Substitutions in a minibinder against NEDD1

The target was a segment of NEDD1, a protein that helps recruit the γ-tubulin ring complex to centrosomes. The site lay mostly on β-strands, with some adjoining loops, and mixed nonpolar side chains with polar and charged ones.

Target sequence: MVLFDPSHQDHKDVVTCVSFNGNDSYIASGSTSGEIILHSITTNLSSTPFGHGSTQPIQDLKYSSVKKSLMGSVSDSGTVVLWDANTQKPQHTFESAHKAPACGLCFSPANELLFVTVGLDKRIICYDTSSKK

Starting binder, 93 residues: HEQSELEYLRRIMKILQQAAESQKEKMQLVLEIVRNGEEGEGEEKKRRLKREIEKMYLQMFARMDKMLRKLRLLYEYYRRRRRRRRSRSRSHH

Modelled complex:
């Protein structure tokens, strides 16, 4: 729970990425400390931090526009995770999908069930979300 | 209460401001990797992918800006109410 954080300078670690859910009721933020936090705009409450299980920076994260609770994140570890945002638990984890830091994640506009990650290993990897929920 | 609301709004506005700066740099990095990525038999597909990625980032920036403006208005509303209550309380005693 991060509702009480009165003056901790370390909690102001650089926020690297944000994404809005479909109706702008939540903001997801990722940080250089490897934490992801969901912020409710309607209740003014924030989730407890979650993440890839390491302190490697979260470099990008995105909500899906098609599956309302689906969110993806990538980190410097090269790992890619798909989340159920309602439970904040991973649905799928692609460990070391990139052999260098993963730096970008986008859901395909042509096929909303596909998403793409881009890494410093100069790879562009496409993933299919239709096979597993 | 009102102080808690002001602190939350300030935190969210700071989060959005930091993300906007970081995400602009990220967009340029991602587009560069796509441009220089694996070989160019798909040059038209690379151009399309670059345009789609840029569109997604620009739409995200627009949503961030709109949200930031809404939060600033709400912040000023609570800040003015807080000042009036303080002033009113002092003049009463």
């Amino acid at each position: 729970m991060v509702l009480f954080d009165p003056s901790h300078q370390d909690h102001k670690d650089v926020v690297t990425c944000v994404s809005f859910n479909g109706n702008d009721s939540y903001i997801a933020s990722g940080s250089t400390s490897g934490e992801i936090i969901l912020h409710s705009i309607t209740t003014n409450l924030s989730s407890t931090p979650f993440g890839h299980g390491s302190t490697q920076p979260i470099q990008d994260l995105k909500y899906s526009s098609v599956k309302k609770s689906l969110m993806g994140s990538v980190s410097d570890s090269g790992t890619v995770v798909l989340w159920d945002a309602n439970t904040q638990k991973p649905q799928h984890t692609f460990e070391s999908a990139h052999k260098a830091p993963a730096c970008g994640l986008c859901f395909s506009p042509a096929n909303e069930l596909l998403f793409v990650t881009v890494g410093l290993d100069k790879r562009i990897i496409c993933y299919d979300t239709s096979s597993k929920k | 209460h009102e102080q808690s609301e002001l602190e939350y709004l300030r935190r969210i506005m700071k989060i959005l401001q930091q993300a906007a700066e970081s995400q602009k740099e990220k967009m340029q990095l991602v587009l560069e990797i796509v441009r220089n990525g694996e070989e160019g038999e798909g040059e038209e597909k690379k151009r399309r992918l670059k345009r789609e990625i840029e569109k997604m980032y620009l739409q995200m920036f627009a949503r961030m800006d709109k949200m930031l403006r809404k939060l600033r208005l709400l912040y000023e509303y609570y800040r003015r109410r807080r000042r009036r209550r303080r002033s009113r309380s002092r003049s009463h005693h």

Every structure and effect described here was computed, and none was confirmed by experiment.

The binder met the target with two helices joined by a loop. Its first helix ran from target N44 past V15 and V18 to I124, and its second lay against target C106, P109 and F20. Each variant carried a pair of binder substitutions and was compared with the working design, the best one up to that point.

I15E with V34L lowered predicted affinity. Binder I15 had packed against target V15 and H39. The glutamate kept the V15 contact and hydrogen bonded to target S29 and H39, while L34 lay on target I124 as valine had. The new bonds may not have repaid the cost of partly burying a charge. Binder Y57 also lost its hydrogen bond to target D60.

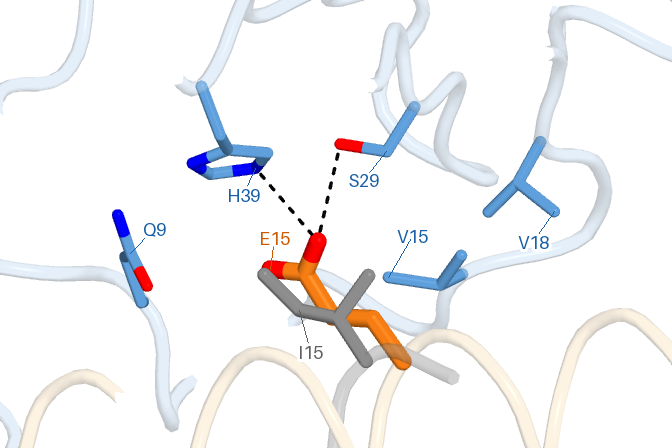
I15E, with the old side chain in gray, the new one in orange, and target residues including V15, S29 and H39 in blue. Each close-up shows one of several predicted models, with close polar atoms joined by dashes; the text follows the consensus of the predictions, so the two can differ.

K26L and R63L weakened the modelled interaction. Binder K26 had hydrogen bonded to both the side chain and backbone of target Q59, whereas leucine only packed against target D60 and C103. L63 kept the arginine's contact with target F20 but lost its hydrogen bond to the N21 backbone and its salt bridge with D24. Nonpolar packing was apparently a poor exchange for these polar links.

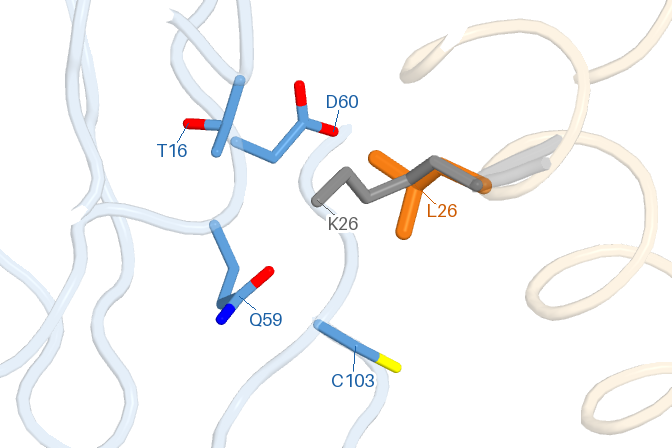
K26L beside target Q59, D60 and C103.

The predicted effect of Y8S with I15V was negative. Binder Y8 had packed on target N44 and L45 and hydrogen bonded to the backbone of S40 and L45, and serine retained only the N44 contact. V15 in the binder still touched target V15 but no longer reached H39. Both shorter side chains covered less of the target, which probably explained the decline.

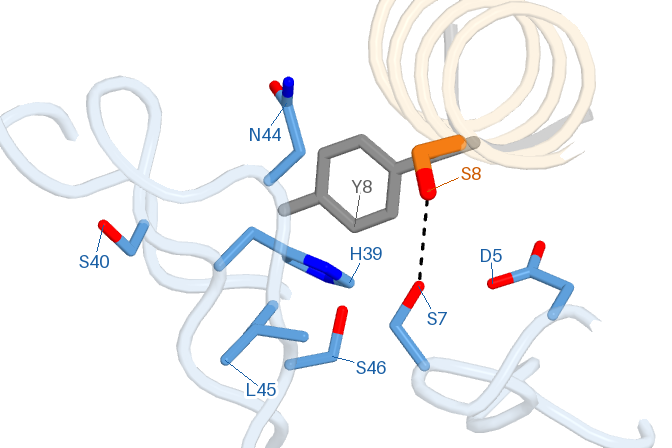
Y8S near target S40, N44 and L45.

With R11Y and V34R, predicted affinity was lower. Binder R11 had no stable partner, and tyrosine gained packing on target D10 and a hydrogen bond to the H11 backbone. Arginine at position 34, however, gave up the valine's contact with target I124. That loss, with others elsewhere in the interface, may have outweighed the gain.

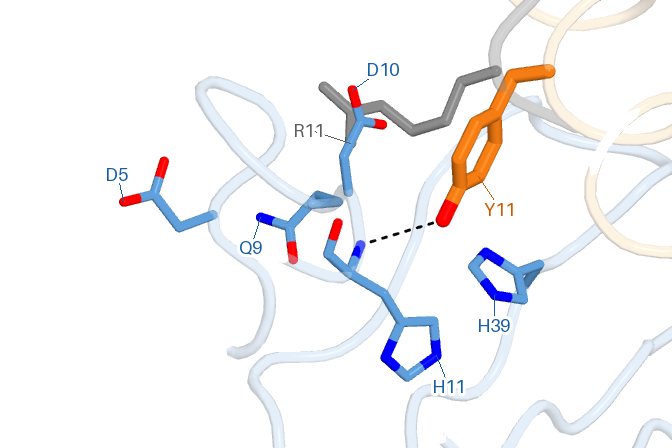
R11Y beside target D10 and H11.

V34W with E38W also gave a weaker modelled interaction. Binder W34 reached target V118 as well as I124, and W38 settled on I124, where the glutamate had only grazed K122 and R123. Meanwhile the second helix lost contacts with target C106, P109 and D60, suggesting that the bulky rings were accommodated at its expense.

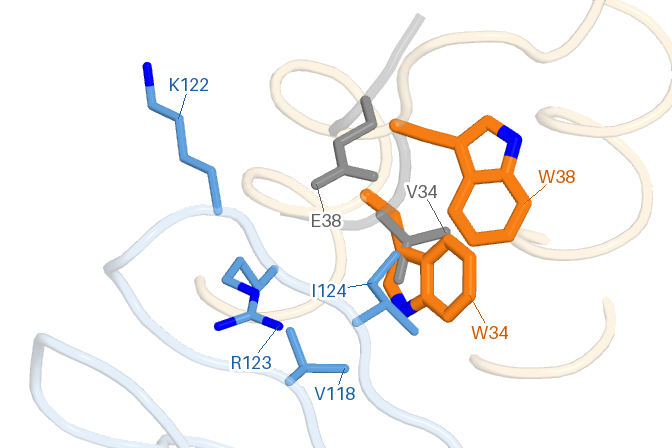
V34W and E38W among target V118, K122, R123 and I124.

G37A and E39N raised predicted affinity, and this variant became the working design. In the binder's loop, G37 had only brushed target K122 and E39 had no lasting contact. The alanine's methyl group packed on target I124, and the asparagine hydrogen bonded to that residue's backbone. Either could have helped secure the loop. Binder K26 and I33 also gained contacts with target C103, although A19 and L29 lost some packing.

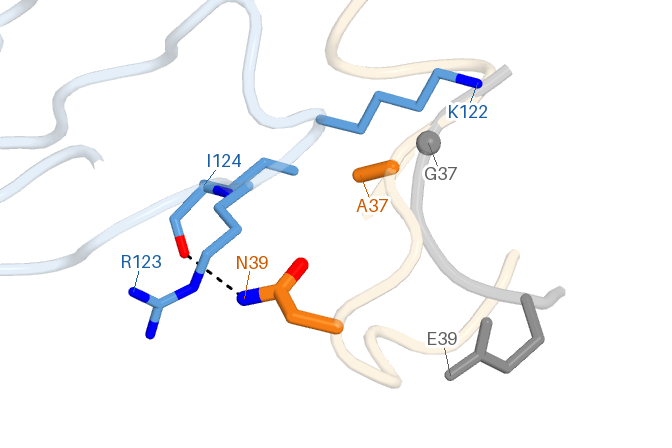
G37A and E39N near target K122, R123 and I124, with the old binder laid onto the new pose.

R11Q with V34Y had a strongly negative predicted effect. In the new working design, binder R11 formed a salt bridge with target D10. Neutral glutamine could not replace it and scarcely touched target H39. Y34 packed on target I124 like the valine, with no new partner for its ring. The lost charge pair plausibly contributed, as did hydrogen bonds lost from binder Y8, Q23 and K26 to the target backbone.

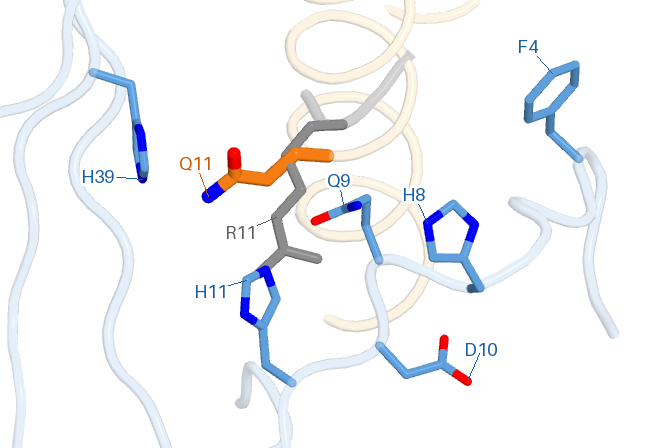
R11Q near target D10 and H39.

The modelled interaction weakened with Y8T and N39H. Like serine before it, threonine at binder position 8 touched only target N44, giving up the tyrosine's backbone hydrogen bonds and L45 packing. Histidine at binder position 39 lost the hydrogen bond to the target I124 backbone and found no other partner. Each change thus removed an apparent anchor.

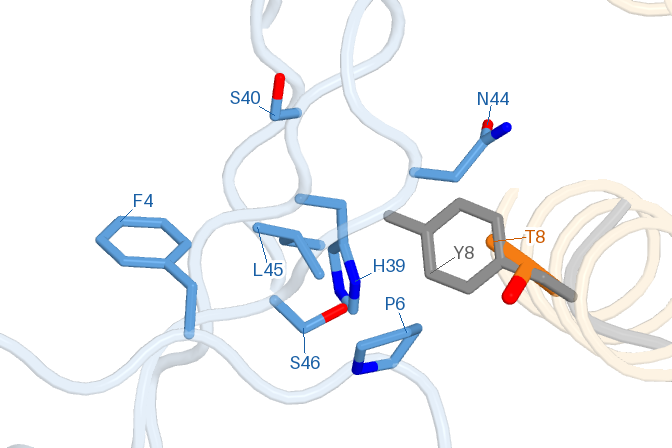
Y8T near target S40, N44 and L45.

Predicted affinity was much lower with E38L and I53T. In the working design, binder E38 engaged target K122 through packing, a salt bridge and a hydrogen bond between backbones. Leucine exchanged all this for packing on target I124. Binder I53 had rested on target C106, a contact the smaller, more polar threonine did not maintain. Either loss could have driven the drop.

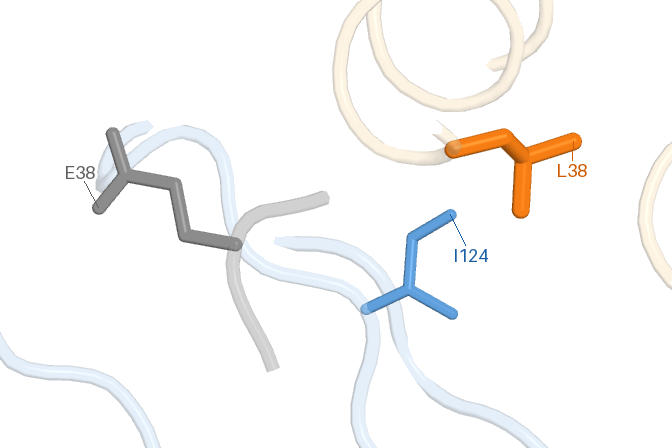
E38L beside target I124, with the old binder laid onto the new pose.

K14A with A19D made the modelled interaction far weaker. Neither lysine nor alanine at binder position 14 held a contact with the target. D19 lay against target V18 as alanine had, but placed a carboxylate on a nonpolar side chain, which was probably costly. Farther along the helix, binder Y8 lost its hold on target L45 and R11 its packing on D10.

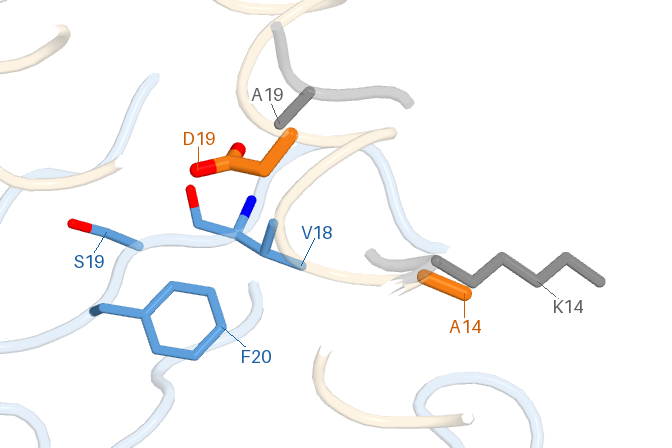
A19D and K14A, with target V18, S19 and F20 drawn and the old binder laid onto the new pose.

For Y8L and E38Y, the predicted effect was again strongly negative. Binder L8 touched only target N44, so a nonpolar side chain of moderate size did not reproduce the tyrosine's contacts. Y38 made only glancing contact with target K122, without the glutamate's salt bridge or backbone hydrogen bond. Binder I12 and I33 lost packing too, consistent with loosening at both ends of the first helix.

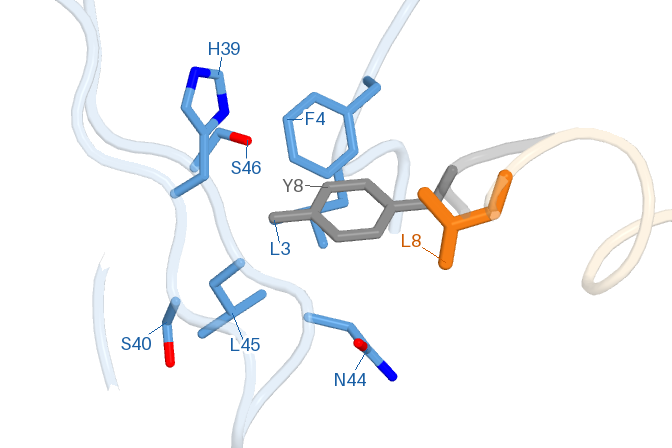
Y8L near target S40, N44 and L45.

I15K with A19M lowered predicted affinity sharply. Binder K15 abandoned the isoleucine's contact with target V15, and M19 packed on target V18 with no new partner to show for its length. Binder Y8 lost its links to target S40, N44 and L45 and touched D5 instead. A charge at position 15 or crowding at position 19 may have displaced the helix.

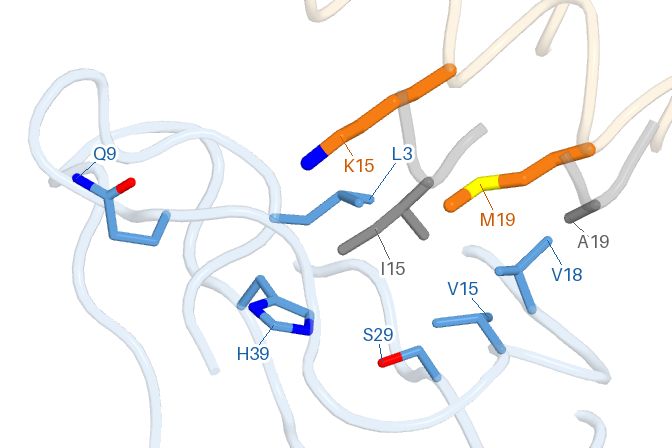
A19M and I15K beside target V15, V18 and H39.

I15M and E52A left predicted affinity about the same, so the working design was retained. Methionine at binder position 15 kept target V15 and reached S29 and H39, suggesting room for a long, uncharged side chain. A52 packed on target P109 as glutamate had, so that contact did not seem to need the charge.

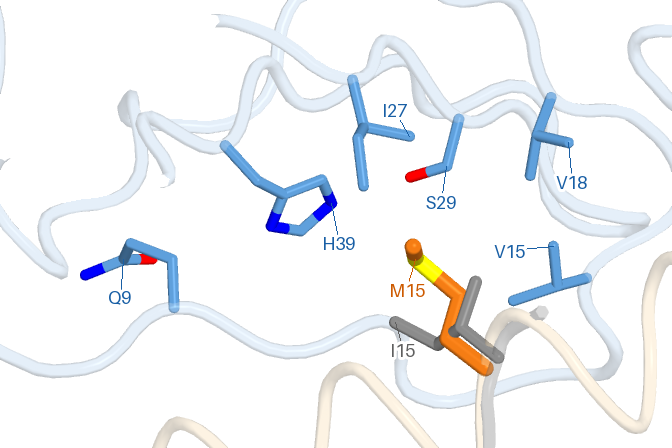
I15M among target V15, S29 and H39.

The predicted effect of K14N with M60I was neutral, and neither was kept. Binder N14 just grazed target D5 and P6, where lysine had no settled contact. I60 packed on target K62, whereas methionine had lightly touched V18. These small gains may have been offset by binder Q23 losing its hydrogen bond to the target T16 backbone.

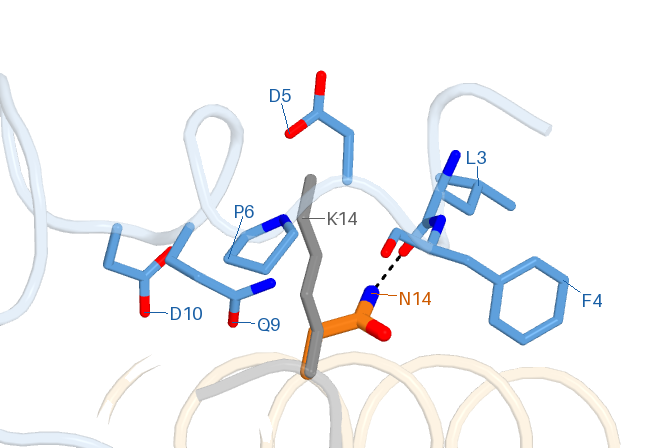
K14N near target D5 and P6.

Y8F with E52Q strengthened the modelled interaction, and both were carried forward. Without the hydroxyl, binder F8 lost the tyrosine's backbone hydrogen bonds, but it packed on target H39 and I41 as well as N44 and L45. Given the results with serine, threonine and leucine, the aromatic ring seemed to matter more than those bonds. Q52 lost steady contact with target P109, while binder N39 and E41 gained packing on target I124, so the ring could not be given sole credit.

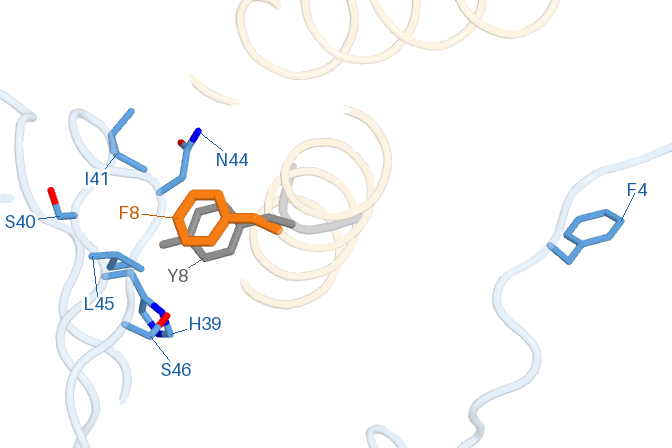
Y8F among target H39, I41, N44 and L45.

S4H and M60L gave higher predicted affinity, and the working design took on both. Binder S4 had no regular partner, but the longer histidine hydrogen bonded to the backbone of target N44, and neighboring binder E5 gained a hydrogen bond to the same residue. L60 packed on target F20, which methionine had only skimmed. Isoleucine had met K62 instead, so side-chain shape may have mattered here, though the two substitutions' contributions were not separated.

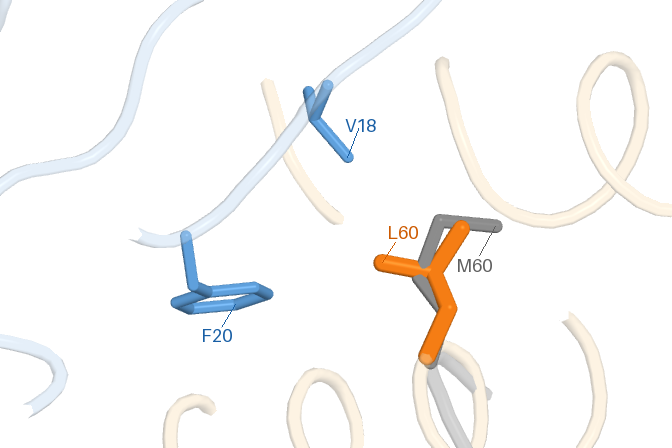
M60L beside target V18 and F20.

That variant was the best overall, combining S4H, Y8F, G37A, E39N, E52Q and M60L. Its predicted affinity was far higher than that of the starting binder, and its interface was modelled with confidence.

Final binder: HEQHELEFLRRIMKILQQAAESQKEKMQLVLEIVRNAENGEGEEKKRRLKRQIEKMYLQLFARMDKMLRKLRLLYEYYRRRRRRRRSRSRSHH

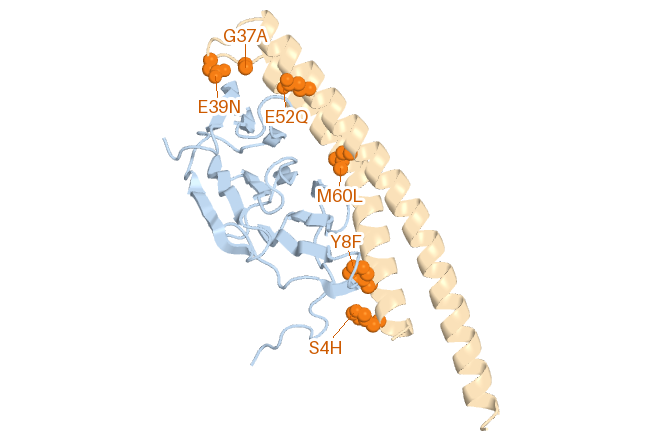
The final complex, with the target in pale blue, the binder in pale orange, and side chains that differ from the start as orange spheres.

Since substitutions came in pairs, preferences at single positions remained inferences. Along the binder's first helix, the predictions favored phenylalanine at position 8 against target H39, I41, N44 and L45, isoleucine or methionine at 15 against target V15, and alanine at 19 against target V18. In and near the loop, they favored compact V34 and A37 on target I124, with N39 bonded to its backbone. On the second helix, they favored nonpolar I53 on target C106 and L60 on target F20, while positions 14 and 52 appeared tolerant.

The favored polar side chains had specific partners: binder H4 with target N44, R11 with D10 and its surroundings, K26 with Q59, E38 with K122, and R63 with N21 and D24. The predictions argued against trading these basic and acidic residues for uncharged ones, losing the ring at position 8, placing a charge at 15 or 19, or enlarging 19 or 34.